# Reading a Nanobody Interface on the Ribonuclease P Protein

The surface this binder covers is strongly basic. Lysines and arginines from helices, strands and loops ring a smaller greasy area made of aromatic, aliphatic and proline side chains. It belongs to the ribonuclease P protein component from Bacteroidota, a protein that helps an RNA enzyme trim precursor tRNAs. The binder is a nanobody, a single antibody domain that makes contact through three loops (CDR1, CDR2 and CDR3) and part of its framework.

Target sequence: MWIEKTIPIKMNKVSTLNRLKGKELIDALFRKGTVRRSKHLLLKVLEAKESETVLYVGVSVPKRNFKRAVDRNKIKRQLRIALKNAEENIPFSGACMLIYTGRKHPLTSELVEGVKELFGQSNSVD

Starting nanobody sequence: QVQLVESGGGLVQAGGSLRLSCAASGSIEDFYRIGWYRQAPGKQRELVAAIFADDDTIYADSVKGRFTLSRDNAKNTVYLQMNSLKPEDTAVYYCNVWRYRNYWGQGTQVTVSS

Computed backbone of the complex, before any changes:
């Protein structure tokens, strides 16, 4: 007998990940959302009501840290992969923005760990 | 602690132009989002324009094509160029920056007469 993973830490309320778009949702995220931090990541979160199952996700890589678009786009792809790898651990629906704050190219494995850490945190006051 | 000082407001006739400035006490490259909001009497404060740290920008539909957000990193200053002004643009305009928390300026009055 194999042990099915009977305790996936599945606090997942999300059935769908969509790209974050729309001025009103982005405005609400930044005015009302809460902040979580890990080593080289920031996450701004606006939680939706419990009946909602969609998470709108944005990613950002500051131009100050990476002047070339090709470098920013590579890191943005890595951020989206990290979110996908952690999607079963997402404890909220609504909207979020994930920001890479590091100054060096990350390993995708480091981003996965950071995203999981962010999902395990409690909200902080903005 | 971040301080923001808006300037450039005033009275202008419809169809005219104004340029708002927001001088920051620190480097504006340190913020993940910079924007302009406005509040007309009796209304809620609304987003006018914002720029993110990756230079992506958004504008309210009501100002698209008429307003341009820009920044001068050397002067730690953010600008809002407002062209083709309409009476409905009359409001107090607020500079906003975000890094971990929101910071707000005190606002500058823009009045557009018909």
């Amino acid at each position: 007998m194999w042990i099915e993973k009977t305790i996936p830490i599945k606090m997942n309320k999300v059935s769908t990940l969509n790209r974050l778009k729309g001025k009103e949702l982005i405005d609400a995220l930044f005015r009302k959302g809460t902040v979580r931090r890990s080593k080289h990541l920031l996450l701004k979160v606006l939680e939706a009501k419990e009946s909602e199952t969609v998470l709108y996700v944005g990613v950002s890589v500051p131009k100050r840290n990476f002047k070339r678009a090709v470098d920013r786009n590579k890191i943005k792809r890595q951020l989206r992969i990290a979110l996908k790898n952690a999607e079963e651990n997402i404890p909220f629906s609504g909207a979020c923005m994930l920001i890479y704050t590091g100054r060096k190219h990350p390993l995708t494995s480091e981003l996965v760990e950071g995203v999981k850490e962010l999902f395990g945190q409690s909200n902080s006051v903005d | 602690q971040v301080q923001l000082v808006e300037s450039g407001g005033g009275l202008v006739q419809a169809g005219g132009s104004l340029r708002l400035s927001c001088a920051a006490s620190g480097s504006i490259e340190d913020f993940y989002r910079i924007g302009w909001y406005r509040q007309a009497p009796g209304k809620q404060r609304e987003l006018v324009a914002a720029i993110f740290a990756d230079d992506d920008t958004i504008y309210a539909d009501s100002v698209k094509g008429r307003f341009t957000l820009s920044r001068d990193n050397a002067k730690n200053t953010v600008y809002l160029q407002m062209n083709s002004l309409k009476p409905e643009d009359t409001a107090v305009y607020y500079c906003n920056v975000w890094r971990y928390r929101n910071y707000w300026g005190q606002g500058t009055q823009v009045t557009v007469s018909s």

Residues are numbered sequentially along each chain, not by an antibody scheme. All structures and outcomes here are computed, not measured: each verdict on binding rests on how a structure prediction model rated the interface.

In the starting model, the binder's acids face the target's bases. D30 (CDR1) pairs with R64, D54 and D55 (CDR2) with K76 and K63, and D61 (framework) with K23. Its aromatics cover the greasy area: Y32 (CDR1) lies against L42, P62, I99 and T101, F52 (CDR2) against I26 and F30, and W98 (CDR3) against F30, V35, L42 and K44. Each design below is compared with the parent sequence, meaning the best one so far.

## D55L with N102W

Say what D55L and N102W, made together, do to the interaction with the target.

Result: They are predicted to loosen it greatly, and the parent sequence stays as it was. D55, in CDR2, forms a salt bridge with target K63. N102, in CDR3, uses its side chain to hydrogen-bond to the backbone of target F30. Neither new side chain is placed reliably, so no new contacts can be read. Leucine cannot replace a charge pair with lysine, which probably hurts, but the share owed to each replacement is unknown.

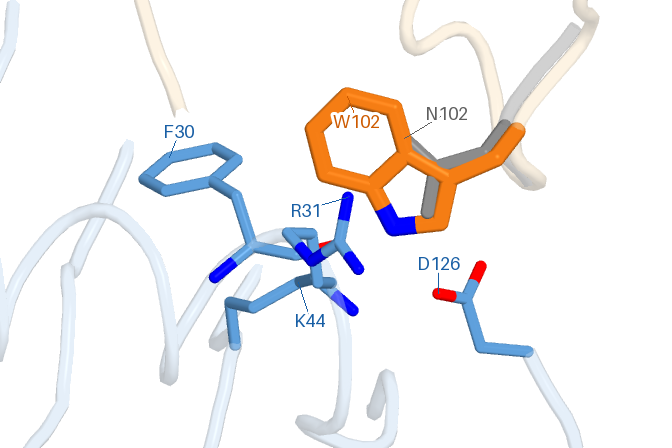
Close-up of N102W laid onto the earlier design's pose, with the old side chain gray, the new one orange, and target residues F30, R31, K44 and D126 blue. The close-ups each come from a single predicted structure, whose polar contacts are dashed; a bond that most other predictions lack is treated as absent in the text.

## E29D with A53L

In the computational model, does the pair E29D and A53L tighten or loosen the complex with the target?

Result: The modelled complex loosens by a wide margin, and neither replacement is kept. E29, in CDR1, only grazes target R64. A53, in CDR2, rests on target P62 while its backbone hydrogen-bonds to the backbone of K63. The model gives no dependable position for D29 or L53. One possibility is that leucine is too bulky for a spot that holds alanine, though the design cannot separate the two changes.

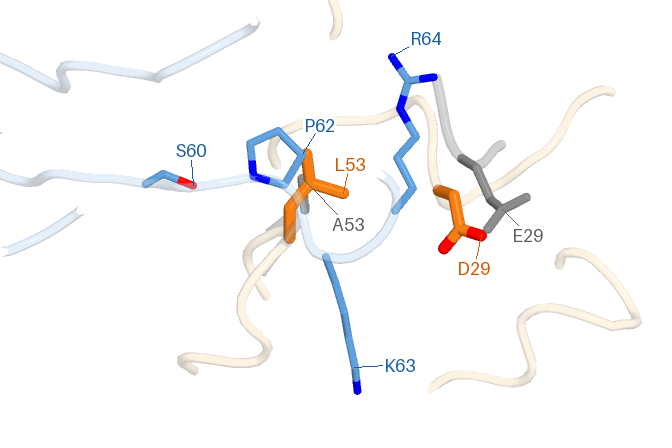
Close-up of A53L and E29D with target residues S60, P62, K63 and R64.

## I58T with N102D

How is binding affected by I58T and N102D together?

Result: Positively, according to the prediction, and both replacements enter the parent sequence. Residue 58, in CDR2, touches target K23 and I26 lightly as isoleucine, and only K23 as threonine. At 102, in CDR3, the hydrogen bond to the F30 backbone gives way to a salt bridge between D102 and target R31. Nearby, Y37 gains a hydrogen bond to R31 and F52 reaches M97, while R33 now sits close to R31, a like charge. An acid facing an arginine is a plausible source of the gain, but I58T came along with it and may contribute.

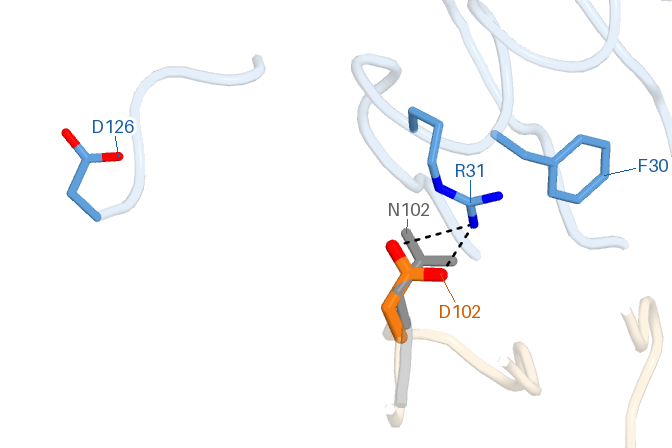
Close-up of N102D with target residues F30, R31 and D126.

## T58R

Is the T58R variant a gain or a loss for binding, in your view?

Result: Seemingly a loss, and a large one by prediction, so T58 remains. This CDR2 threonine makes only light contact with target K23, and the model cannot settle where R58 goes. Arginine brings a positive charge towards a lysine, and the likely repulsion offers a simple reason.

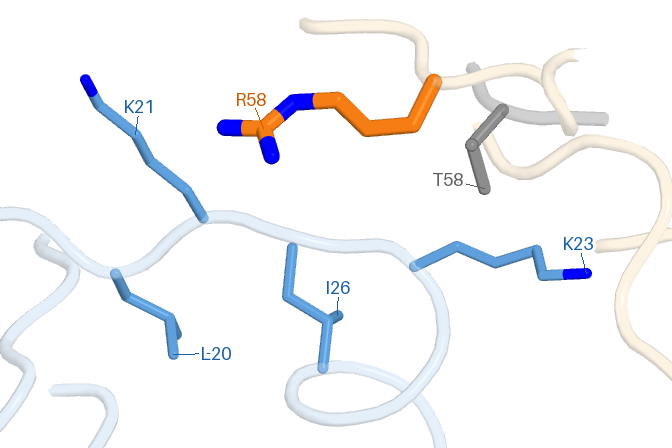
Close-up of T58R with target residues L20, K21, K23 and I26.

## D55N

Should I prioritize D55N when choosing which binders to make?

Result: No, deprioritize it; predicted binding falls steeply, and D55 is retained. D55 in CDR2 holds a salt bridge with target K63. Asparagine is close to aspartate in size but has no charge, and its position in the model is uncertain. Losing the charge is the likeliest cause, which also fits the poor showing of the earlier design containing D55L.

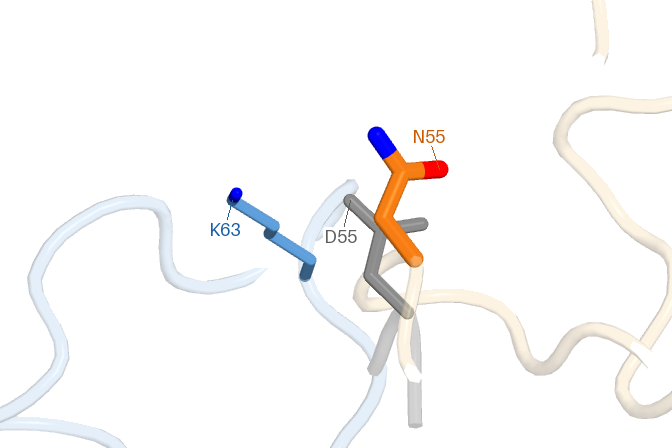
Close-up of D55N laid onto the earlier design's pose, with target residue K63.

## Y32N

Say what Y32N does to the interaction with the target.

Result: It is predicted to loosen the interaction severely, and Y32 stays. This CDR1 tyrosine lies across target L42, P62, I99 and T101, a mostly greasy patch. The model offers no trustworthy placement for N32. Asparagine is small and polar, so it probably leaves that patch poorly covered.

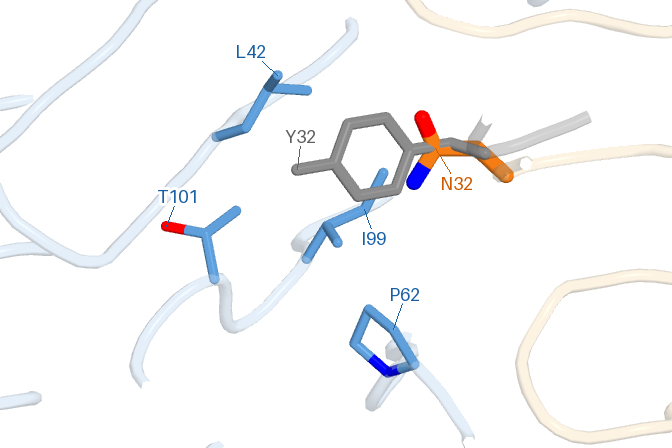
Close-up of Y32N with target residues L42, P62, I99 and T101.

## Y32R

In the computational model, does Y32R tighten or loosen the complex with the target?

Result: It loosens the modelled complex, again by a lot, and the parent sequence is unchanged. The same four target residues, L42, P62, I99 and T101, lose their tyrosine, and R32 has no clear resting place. Arginine is long, but it lacks an aromatic ring and adds positive charge to a binder facing a basic surface, so it is presumably a poor substitute.

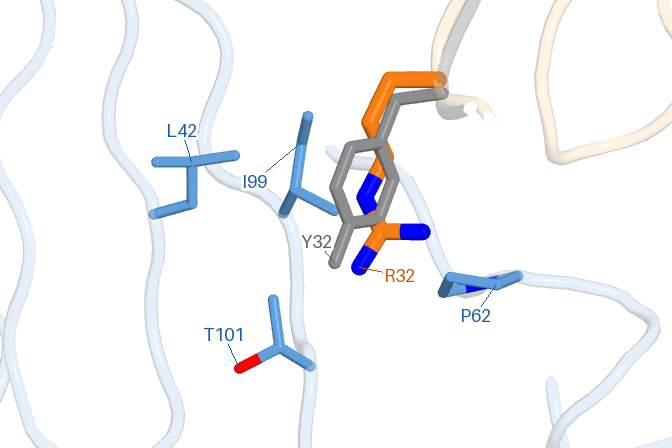
Close-up of Y32R laid onto the earlier design's pose, with target residues L42, P62, I99 and T101.

## W98F

How is binding affected by W98F?

Result: Negatively, and strongly so in the prediction; W98 is kept. Here the contacts do not explain the verdict. In CDR3, tryptophan and phenylalanine are both modelled against target F30, V35, L42 and K44. Phenylalanine is the smaller aromatic, so it may simply fill the same site less completely.

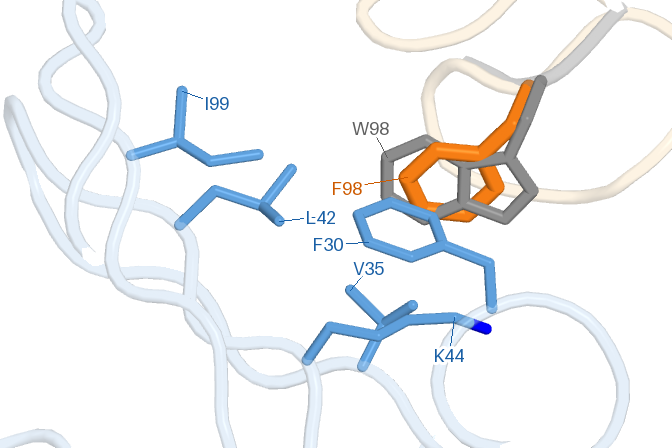
Close-up of W98F with target residues F30, V35, L42, K44 and I99.

## N96T

Is the N96T variant a gain or a loss for binding, in your view?

Result: Seemingly a loss, a clear one by prediction though not among the most severe, and N96 stays. N96, in CDR3, hydrogen-bonds to target R31, whereas T96 has no lasting contact with the target. Other links go too: Y37 loses its hydrogen bond to R31, and R33 its salt bridge with target D27. Threonine is shorter than asparagine, which may be why it fails to hold R31.

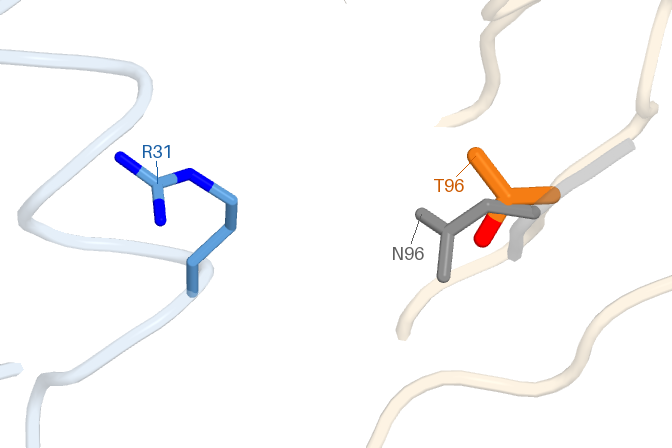
Close-up of N96T with target residue R31.

## R101E

Should I prioritize R101E when choosing which binders to make?

Result: Yes, prioritize it; predicted binding rises, and E101 joins the parent sequence. Contacts give no explanation, since neither R101 nor E101, in CDR3, has a stable partner on the target. A tentative reading is that swapping a positive charge for a negative one suits a basic surface even without direct touch.

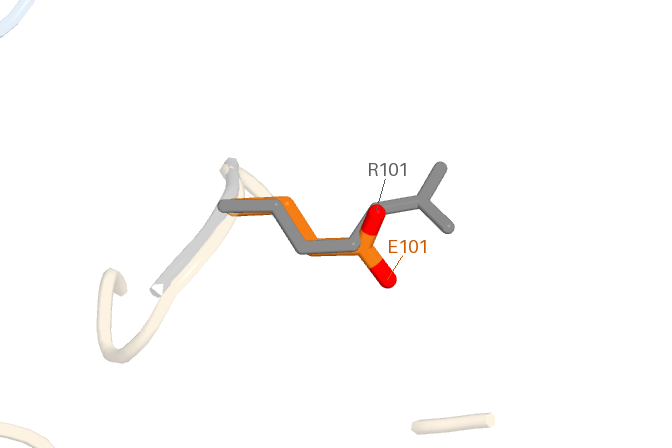
Close-up of R101E, where no target residue is close enough to be drawn.

## D30S

Say what D30S does to the interaction with the target.

Result: It loosens the interaction markedly in the prediction, so D30 remains. D30, in CDR1, forms a salt bridge with target R64, while S30 scarcely reaches that arginine. The framework residue Y37 also loses its packing against R31. Serine is shorter and uncharged, so the missing charge pair is the probable reason.

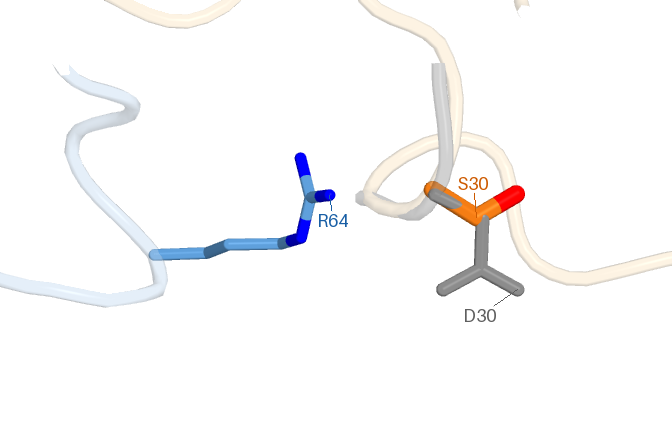
Close-up of D30S with target residue R64.

## D102Q

In the computational model, does D102Q tighten or loosen the complex with the target?

Result: It loosens the modelled complex, plainly but less drastically than many replacements here, and D102 is kept. Q102 still engages target R31, resting against it and hydrogen-bonding to its backbone, and Y100 gains a hydrogen bond to R37. The salt bridge from 102 to R31 is gone, however, along with Y37's hydrogen bond to R31 and F52's contact with M97. The new contacts apparently do not make up for the lost charge pairing.

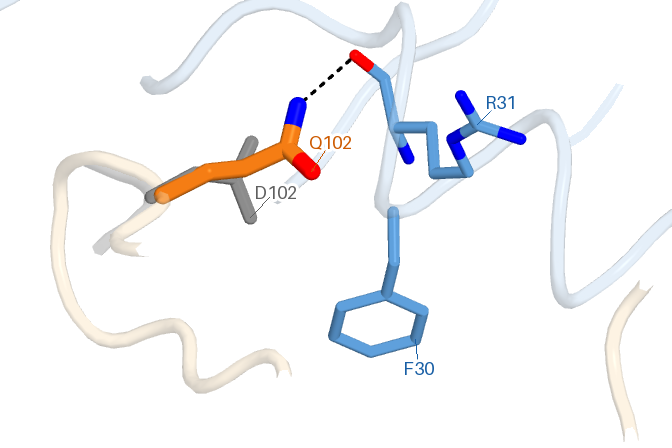
Close-up of D102Q with target residues F30 and R31.

## A53E with Y100Q

How is binding affected by A53E and Y100Q together?

Result: Negatively, with a large predicted drop, and neither is adopted. A53, in CDR2, rests on target P62 and shares a backbone-to-backbone hydrogen bond with K63. Y100, in CDR3, packs against target R37 and L42. Neither replacement is positioned with any certainty. Glutamine gives up an aromatic ring and glutamate is far larger than alanine, so either could be at fault.

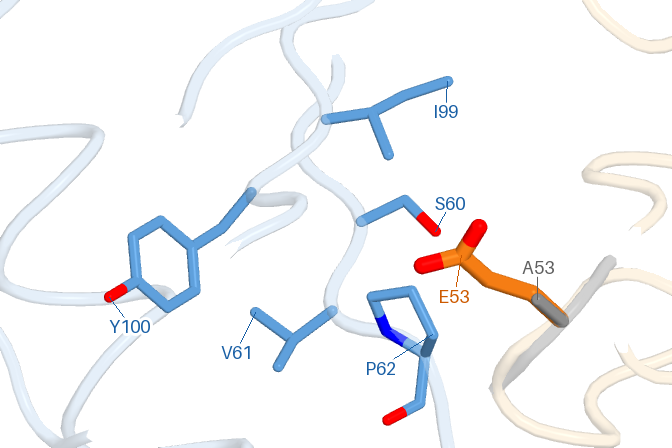
Close-up of A53E laid onto the earlier design's pose, with target residues S60, V61, P62, I99 and Y100.

## D54L

Is the D54L variant a gain or a loss for binding, in your view?

Result: Seemingly a loss, and by prediction a heavy one, so the parent sequence keeps D54. This CDR2 aspartate forms a salt bridge with target K76, and the model is unsure where L54 sits. Leucine has no charge to offer a lysine, which is probably what costs it.

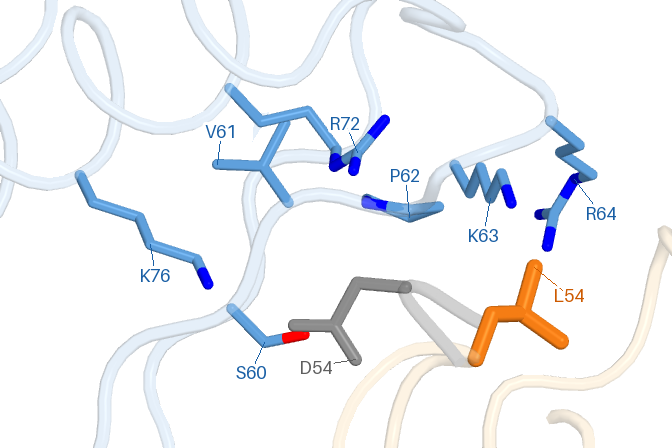
Close-up of D54L with target residues S60, V61, P62, K63, R64, R72 and K76.

## Y32P

Should I prioritize Y32P when choosing which binders to make?

Result: No, deprioritize it; predicted binding falls sharply, and Y32 stays. The tyrosine covers target L42, P62, I99 and T101, and no firm position emerges for P32. Proline is nonpolar but small and not aromatic, so greasiness alone seems not to be enough here.

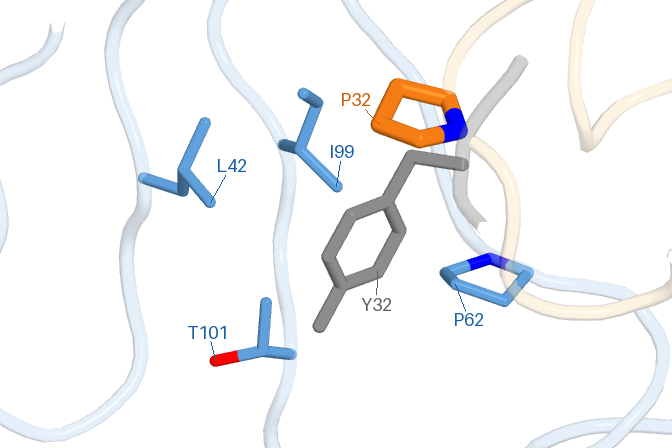
Close-up of Y32P with target residues L42, P62, I99 and T101.

## Y32N, now alongside E101

Say what Y32N does to the interaction with the target when the parent sequence carries E101.

Result: It is predicted to loosen the interaction greatly, as it did before E101 was present, and it is not carried forward. Y32 has the same four target neighbors as before, and N32 again lacks a reliable placement. The small polar side chain probably still cannot cover the greasy patch, and E101 does not rescue it.

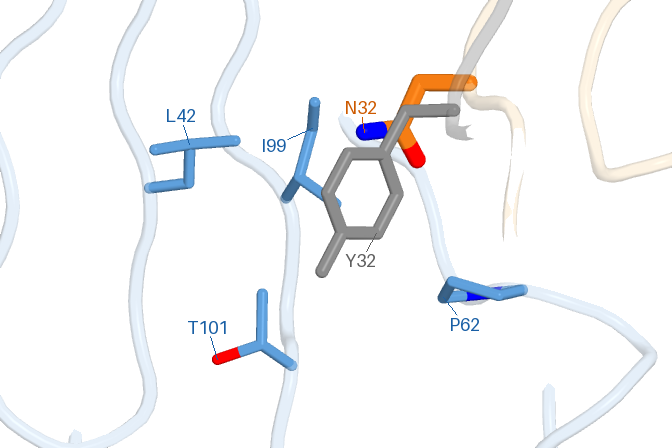
Close-up of Y32N with target residues L42, P62, I99 and T101.

## R33F

In the computational model, does R33F tighten or loosen the complex with the target?

Result: It tightens the modelled complex, and F33 enters the parent sequence. R33, in CDR1, packs on target F30 and pairs with D27, but it also sits near R31, a like charge. F33 gives up the D27 salt bridge and keeps the F30 contact. Around it, L47 now packs on K23, D54 on K76 and T58 on I26, while Y32 loses T101. An aromatic partner for F30, without the repulsion from R31, may outweigh the lost salt bridge.

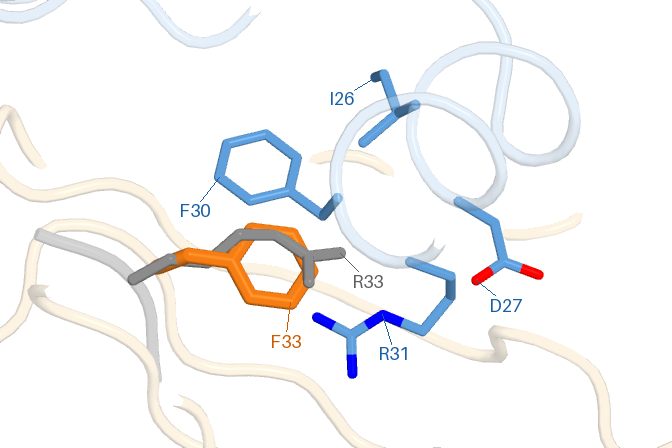
Close-up of R33F with target residues I26, D27, F30 and R31.

## Y32D with F52G

How is binding affected by Y32D and F52G together?

Result: Negatively, with a large predicted loss, and the parent sequence stands. Y32 packs on target L42, P62 and I99, and F52, in CDR2, on I26, F30 and M97. Neither D32 nor G52 is placed with confidence. Two aromatic side chains disappear from greasy contacts at once, a likely reason, though their separate costs cannot be told apart.

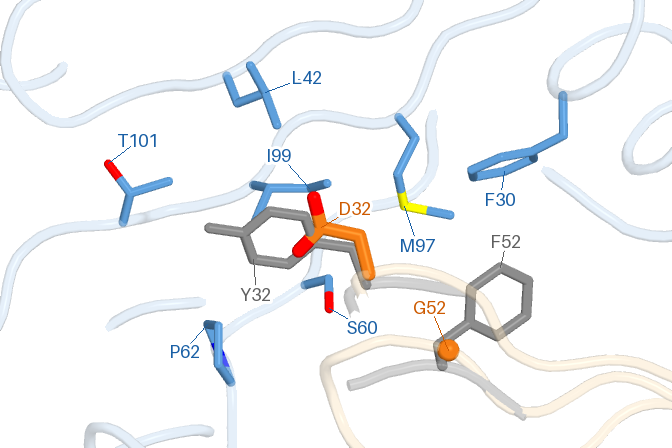
Close-up of Y32D and F52G laid onto the earlier design's pose, with target residues F30, L42, S60, P62, M97, I99 and T101.

## The final sequence

The best design overall carries I58T, N102D, R101E and R33F, and it is predicted to bind far better than the starting nanobody.

Final nanobody sequence: QVQLVESGGGLVQAGGSLRLSCAASGSIEDFYFIGWYRQAPGKQRELVAAIFADDDTTYADSVKGRFTLSRDNAKNTVYLQMNSLKPEDTAVYYCNVWRYEDYWGQGTQVTVSS

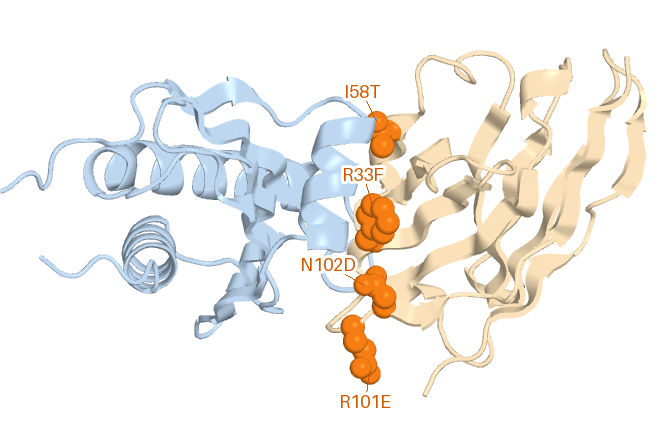
The whole final complex, with the target pale blue, the binder pale orange, and the side chains that differ from the start shown as orange spheres.

## What this target wants from a binder

The predictions favor acids facing the target's bases. D30 pairs with R64, D54 with K76, D55 with K63 and D102 with R31. Neutral replacements at 30 and 54 fare much worse, as does D55N, which shows that similar size does not make up for a missing charge. At 102, aspartate is clearly favored over glutamine; its advantage over asparagine is less certain, because I58T arrived in the same design.

They also favor broad aromatics over the greasy area. Position 32 wants tyrosine against L42, P62 and I99: asparagine, arginine and proline all fail there, and so does aspartate, though only in company with F52G. Position 98 wants tryptophan, and even phenylalanine falls well short. Position 33 does better with phenylalanine than arginine against F30. F52 and Y100 look valuable too, but each was replaced only alongside another residue.

Smaller roles matter as well. N96 is worth keeping for its hydrogen bond to R31. Alanine at 53 fits closely by P62 and K63, and larger side chains look risky, though they were never tried alone. Threonine is acceptable at 58, where arginine is not. Glutamate at 101 helps for reasons the contacts do not reveal.

What to avoid, then, is added positive charge near the target's lysines and arginines, neutral stand-ins for the pairing aspartates, and small or non-aromatic side chains where Y32 and W98 sit. These are lessons about predicted binding, and only experiments can show whether any of these nanobodies binds.